The starting design was a 68-residue helical minibinder directed at a bacterial DUF6036 domain-containing protein. All structures and effects on binding described here were computed, not measured.

Starting design: MVESILERLRRAYIDGDEEYIDFLLKVLKYKGFSKEHVKKVKRAAKERDKKEFERALELIREEHRRRQ

Target: MKAVSKQTVFEFLERLGSRYPRSETLSLLGGSAMLLLGSLRETMDIDYVGDDIHKNEFQILIEEIANELGLDTEAVPIDRFIPLPEGNEQRKIQIGQFGKVTVYVIDPYSIALSKLDRGSDRDLEDIIFLIQRDQIAAEELERITKDSLSHAGKFDFHPEILDHLRLLKARMK

Computed backbone of the complex, before any changes:
């Protein structure tokens, strides 16, 4: 399995934009989104918002290009995995225009919430990266996390997500 | 939370609900579980091999324990 660098992500996006003939949006999350926000941590695949129950022409092209580059991709129906924070659509970050494809990174608070849910050392480091780059504020993330717990029964949140938040805060002292 | 997902996988397997199985497997991948283990569950479910399905679920449970 080939690691994905920022250069690899841009190569993927350039091919996608050069070949897709219609206007479309692509919203990235996970490690590839972190790379586009300036992280140096390589990832294992390119994750994007979508589902693959009924793959469309755009998703088929995504898989074609991934195969050419030796990459894995994953369609992630993120709104079925986390309660998306209020205002998430307004906080998405435009990366650029590649042909007719407009590329975003999803709301950094949504990225941080998913990482807090997992709570690994690397996930917590990634959240700290977002805070240090002023993409999110620690106080707002705490509020969003606690607010999200009121809806958590549907979303399989880690039962210790507040403990993960405590560990994050400890790392920042 | 992993035990809840595994029980829902078992129920979906019994019900033959392949779409829900696929969704739950995406949840596991999103939570960071091994793609190899997830693929084993998917393959066993498609082949209707109950013994291998349960073995593959146990690999997920063992992975979860190691992450604790």

The binder sat mainly on its second helix, where Phe23, Val27 and Tyr30 covered a hydrophobic patch around target Phe81. Binder lysines paired with surrounding target acids: Lys26 with Asp52 and Glu74, Lys29 with Glu74, Lys31 with Asp117, and Lys35 with Asp45 and Asp72. Near the binder's N-terminus, Arg8 formed a salt bridge with target Asp156.

Met1→Phe, in the binder's N-terminal loop, was predicted to diminish binding. Methionine had rested against target Asp156 and His158, whereas the variant could not be placed reliably on the target. A rigid ring may fit there less easily than a flexible chain. The starting design was kept.

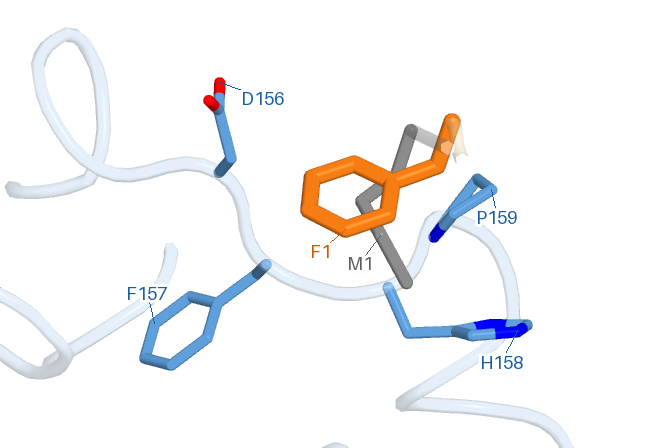
Met1→Phe, with the old side chain in gray, the new one in orange, and target Asp156, Phe157, His158 and Pro159 in blue. Only one of the repeated predictions is pictured each time, with dashes for its possible hydrogen bonds; the text counts only contacts that most of the models share.

Tyr30→Phe, in helix 2, was expected to enhance affinity greatly, and the variant became the best design so far. Like tyrosine, phenylalanine nestled among target Val76, Ile78, Phe81, Ile82 and Ser114. New packing appeared elsewhere, with binder Ile5, Lys26 and Lys29 against target Asp156, Phe81 and Glu74, respectively. Removing the hydroxyl probably spared the cost of burying a polar group in a largely nonpolar pocket.

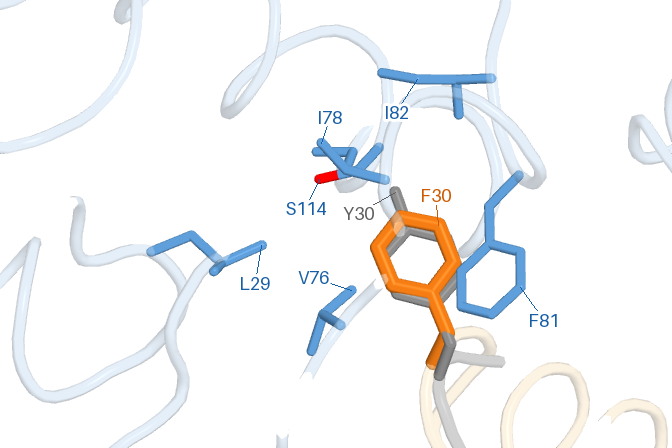
Tyr30→Phe with target Val76, Ile78, Phe81, Ile82 and Ser114.

With Lys35→Gln, in helix 3, predicted affinity decreased sharply. The salt bridges to target Asp45 and Asp72 gave way to a contact with the target's own Met1. Glutamine is polar but neutral, so the loss suggested that this acidic spot called for a positive charge.

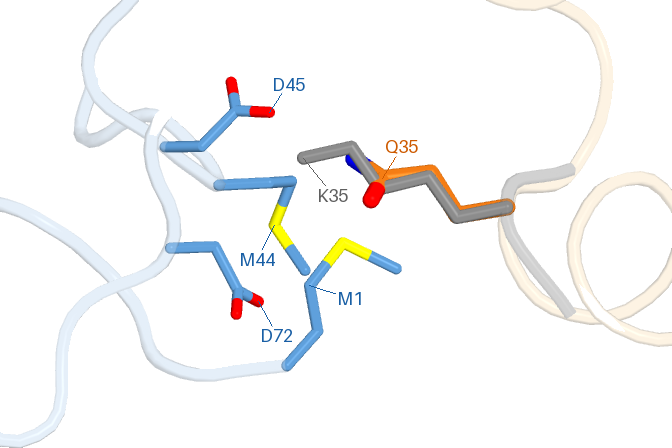
Lys35→Gln with target Met1, Met44, Asp45 and Asp72.

Lys31→Ala, in helix 2, was predicted to be very harmful. Lysine had paired with target Asp117 while lying against Asp156 and hydrogen-bonding to its backbone. Alanine has neither the reach nor the charge for this, which may be why the variant had no dependable placement.

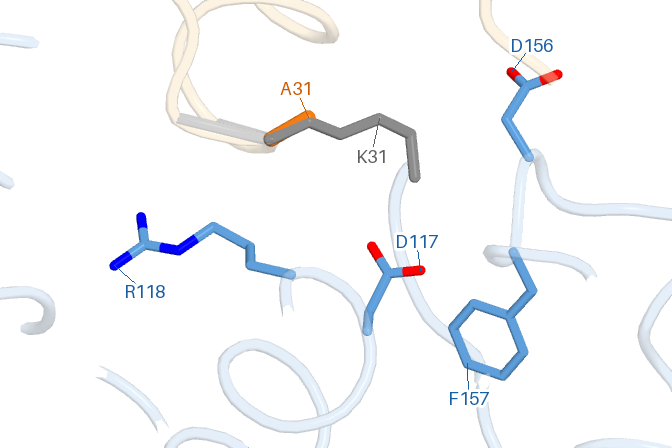
Lys31→Ala, laid onto the earlier design's pose, with target Asp117, Arg118, Asp156 and Phe157.

His64→Phe, in helix 4, was predicted to boost binding and joined Phe30 in the best design so far. Histidine had made no lasting contact, and phenylalanine only grazed target His158, while binder Glu19 lost its packing against target Ile53. A more hydrophobic ring may suit this edge of the interface, but so light a contact did not fully explain the gain.

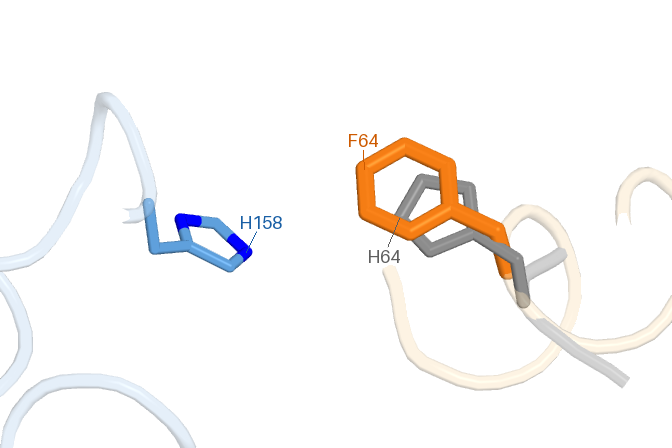
His64→Phe with target His158.

Glu19→Arg, in helix 2, left predicted affinity essentially unchanged and was not carried forward. Glutamate had brushed target Ile53, and arginine brushed Ile53 and His54. The position seemed too peripheral for even a charge reversal to matter.

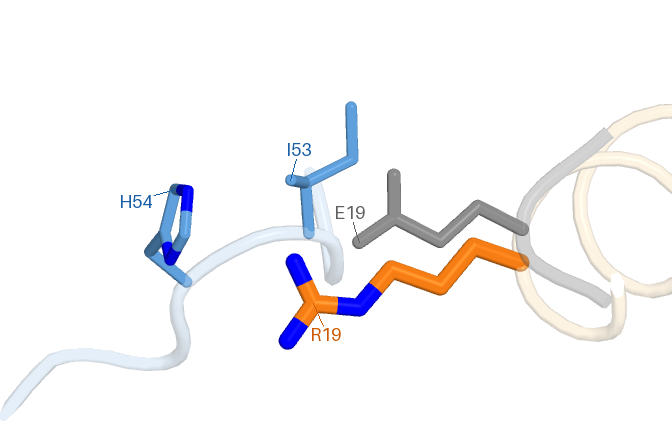
Glu19→Arg with target Ile53 and His54.

Lys26→Arg, also in helix 2, was expected to reduce affinity. Lysine had bridged target Asp52 and Glu74, hydrogen-bonded to the Ala75 backbone and leaned on Phe81. Of these partners arginine kept only Asp52, lying instead against target Ile53 and near the like charge of Arg80. Binder Lys35 also lost its salt bridge to target Asp72. The broad guanidinium group apparently could not take the place of lysine's compact amine.

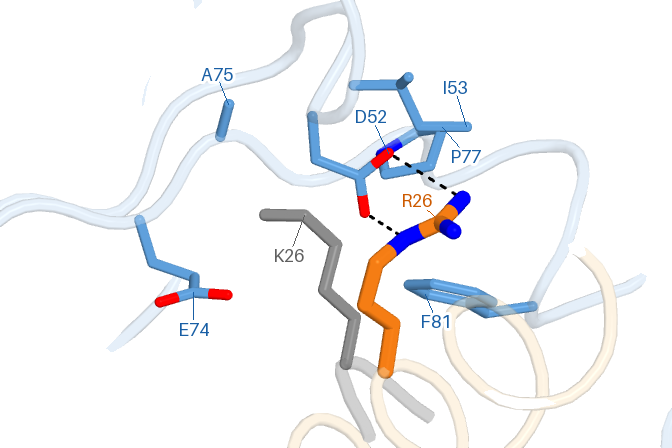
Lys26→Arg with target Asp52, Ile53, Glu74, Ala75 and Phe81.

Predicted affinity decreased with Phe64→Met. The ring's light touch on target His158 disappeared, and methionine found no stable partner. Hydrophobicity alone therefore seemed insufficient at this helix 4 position, and Phe64 stayed.

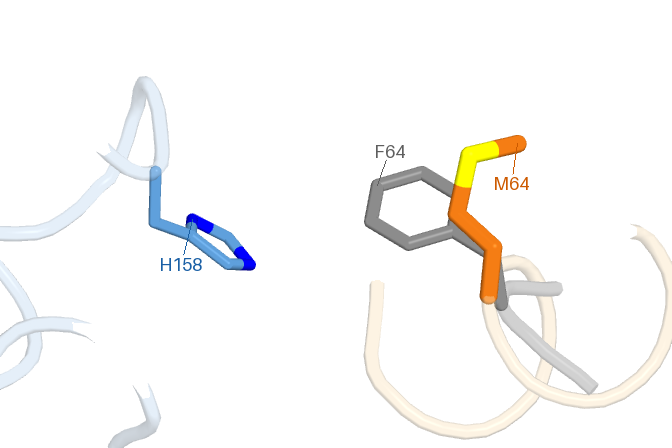
Phe64→Met with target His158.

Lys31→Arg was predicted to diminish binding greatly. Arginine preserved the salt bridge to target Asp117, but the hydrogen bond moved from the backbone of Asp156 to that of Phe155. Binder Met1 and Ile5 came away from target Asp156, and Met1 from His158 too, although binder Glu19 regained its packing on target Ile53. Together with the alanine variant, this suggested that the site needed lysine's shape as well as its charge.

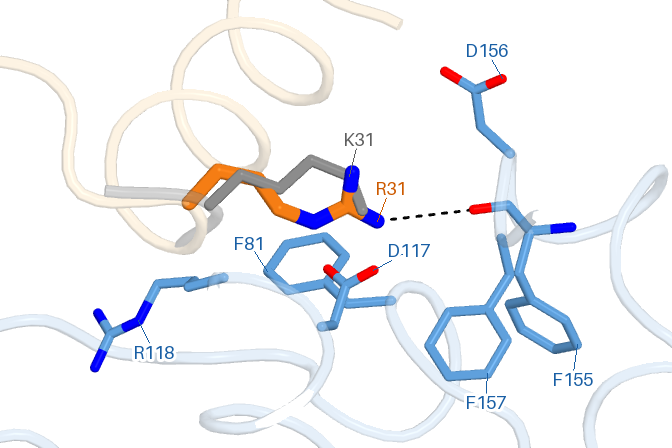
Lys31→Arg with target Asp117, Arg118, Phe155 and Asp156.

Lys35→Glu was expected to reduce affinity severely. Where lysine had paired with target Asp45 and Asp72, glutamate made no persistent contact, presumably because those acids repelled it. New packing between binder Phe64 and target Pro159 did not compensate.

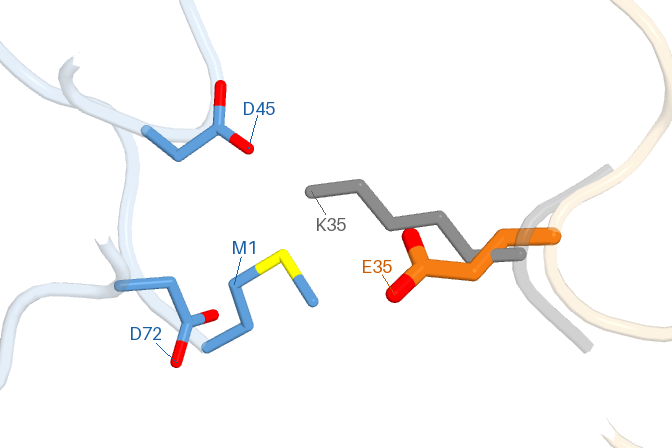
Lys35→Glu with target Met1, Asp45 and Asp72.

Phe30→Glu brought a large decrease in predicted affinity. Phenylalanine had filled the pocket lined by target Val76, Ile78, Phe81 and Ile82, with its backbone hydrogen-bonded to Arg118. No trustworthy bound arrangement emerged for the variant, consistent with the high cost of taking a carboxylate out of water and into nonpolar surroundings.

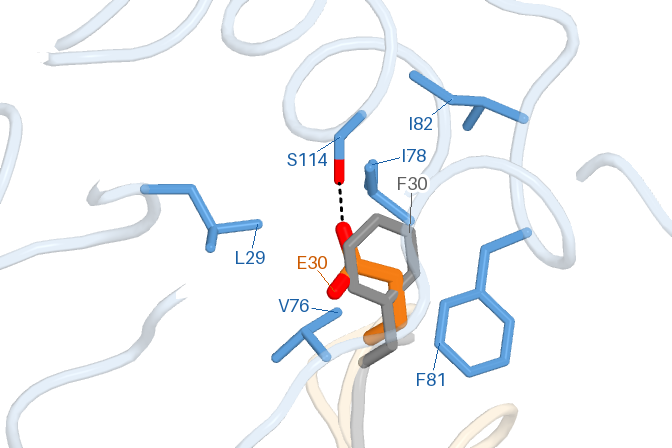
Phe30→Glu with target Leu29, Val76, Ile78, Phe81 and Ile82.

Val27→Ile, in helix 2, was predicted to be harmless but no improvement, so valine was retained. Both side chains lay against target Phe81. Isoleucine adds a carbon while keeping valine's branch next to the backbone, and the extra bulk found no new partner.

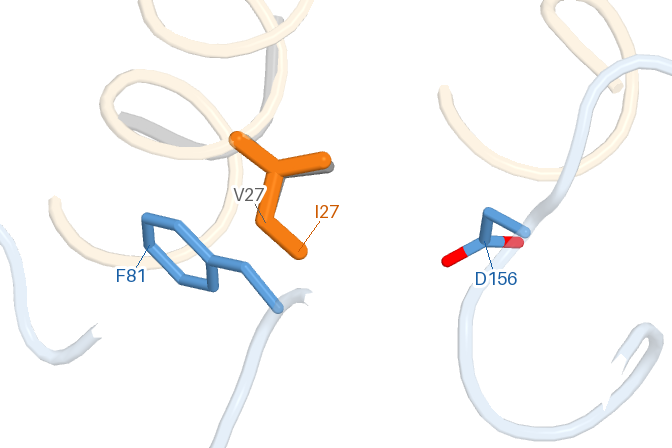
Val27→Ile with target Phe81 and Asp156.

Ser4→Tyr, in helix 1, was predicted to be highly harmful. Serine had only skimmed target Asp156. Tyrosine settled against target Phe155, as did binder Met1, while Asp156 lost its packing with binder Met1 and Ile5 and its salt bridge with Arg8. The large ring probably gained its own contact by displacing its neighbors.

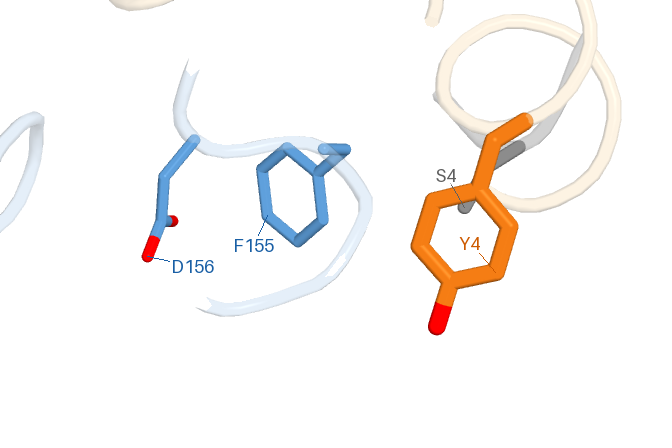
Ser4→Tyr with target Phe155 and Asp156.

With Lys35→Leu, predicted affinity decreased steeply. Leucine held no steady contact in place of the salt bridges to target Asp45 and Asp72, and binder Lys26 lost its links to target Glu74 and the Ala75 backbone. Neutral polar, acidic and hydrophobic replacements had now all fared poorly, pointing to the positive charge as the likely requirement.

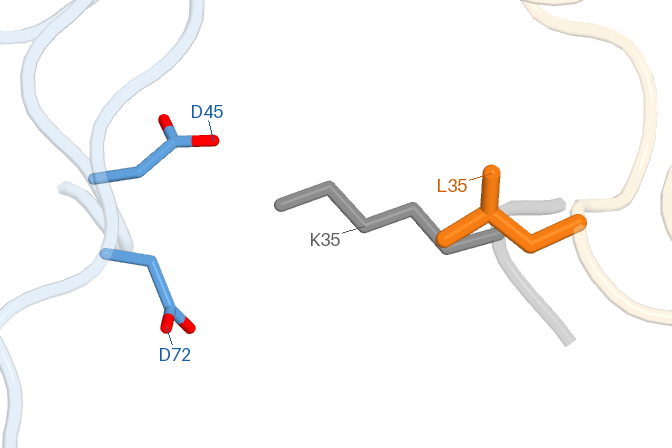
Lys35→Leu with target Asp45 and Asp72.

Phe30→Leu was expected to reduce affinity greatly. The aromatic ring had reached across the pocket from target Val76 to Ser114, whereas the leucine variant could not be positioned with confidence. Leucine is hydrophobic too, so the pocket probably depended on the ring's size and flat shape as well.

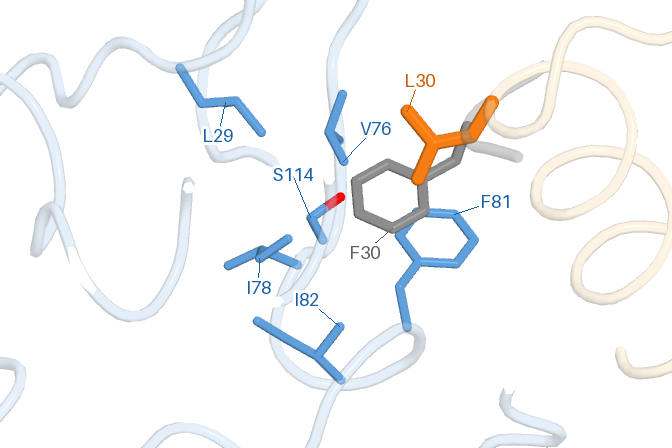
Phe30→Leu with target Val76, Ile78, Phe81, Ile82 and Ser114.

Val27→Leu was predicted to be helpful and was added to the best design so far, alongside Phe30 and Phe64. Leucine met target Phe81 just as valine and isoleucine had, so the contacts alone did not explain the difference. Its branch lies farther from the backbone, which may improve the fit against the ring and generally suits a helix better.

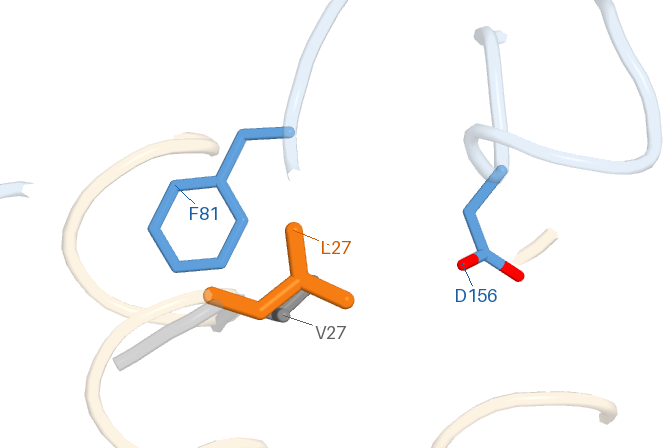
Val27→Leu with target Phe81 and Asp156.

Lys29→Phe, in helix 2, was predicted to diminish binding. The salt bridge with target Glu74 became simple packing against the same residue. A nonpolar ring was presumably a poorer partner for that carboxylate than a charged amine.

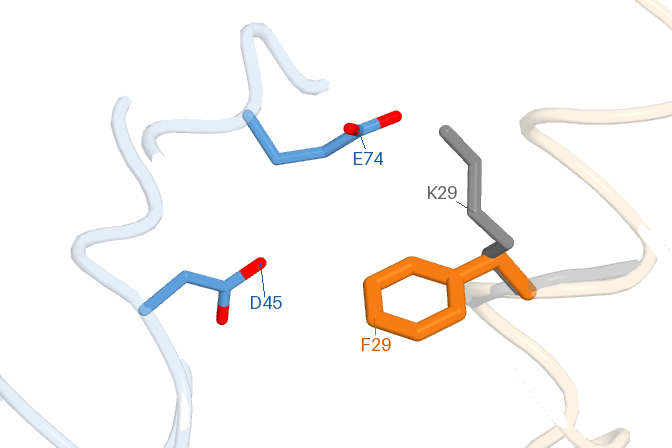
Lys29→Phe with target Asp45 and Glu74.

Predicted affinity decreased greatly with Phe30→Arg. Arginine still touched target Phe81, hydrogen-bonded to Ser114 and reached Asp47 for a salt bridge, but it gave up the packing on Val76, Ile78 and Ile82 and came close to positively charged Arg118. Binder Leu27 gained contact with target Asp156 as Ile5 lost it, and binder Phe64 left target His158. The new polar interactions apparently could not repay the lost hydrophobic fit.

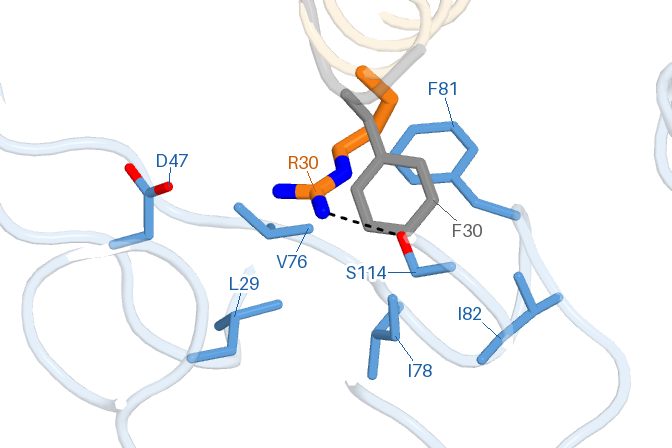
Phe30→Arg with target Asp47, Val76, Ile78, Phe81, Ile82 and Ser114.

The best design overall was Val27→Leu/Tyr30→Phe/His64→Phe. Its predicted affinity was far above that of the starting design, and its interface was modelled with confidence.

Final design: MVESILERLRRAYIDGDEEYIDFLLKLLKFKGFSKEHVKKVKRAAKERDKKEFERALELIREEFRRRQ

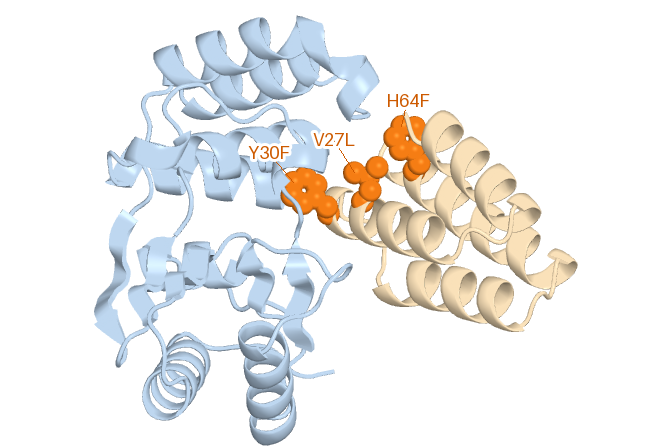
The final complex, with the target in pale blue, the binder in pale orange, and the side chains of Val27→Leu/Tyr30→Phe/His64→Phe as orange spheres.

The predictions favored a binder whose second helix laid a hydrophobic face over target Phe81. Its center was binder Phe30, in the pocket formed with target Val76, Ile78, Ile82 and Ser114, where tyrosine, leucine, glutamate and arginine all fared far worse. Beside it, position 27 preferred leucine to valine or isoleucine, and Phe23, which was never varied, covered target Arg80 and Phe81. At the rim, phenylalanine at binder position 64 lay against target His158 and was favored over histidine or methionine.

Around this core, the predictions favored binder lysines facing target acids: Lys26 toward Asp52 and Glu74, Lys29 toward Glu74, Lys31 toward Asp117 and the backbone of Phe155 and Asp156, and Lys35 toward Asp45. They argued against removing any of these charges, and against even arginine at positions 26 and 31, although peripheral position 19 tolerated a charge reversal. They also disfavored the aromatic rings tried at binder positions 1 and 4, where methionine and a small serine left Met1, Ile5 and Arg8 gathered around target Asp156.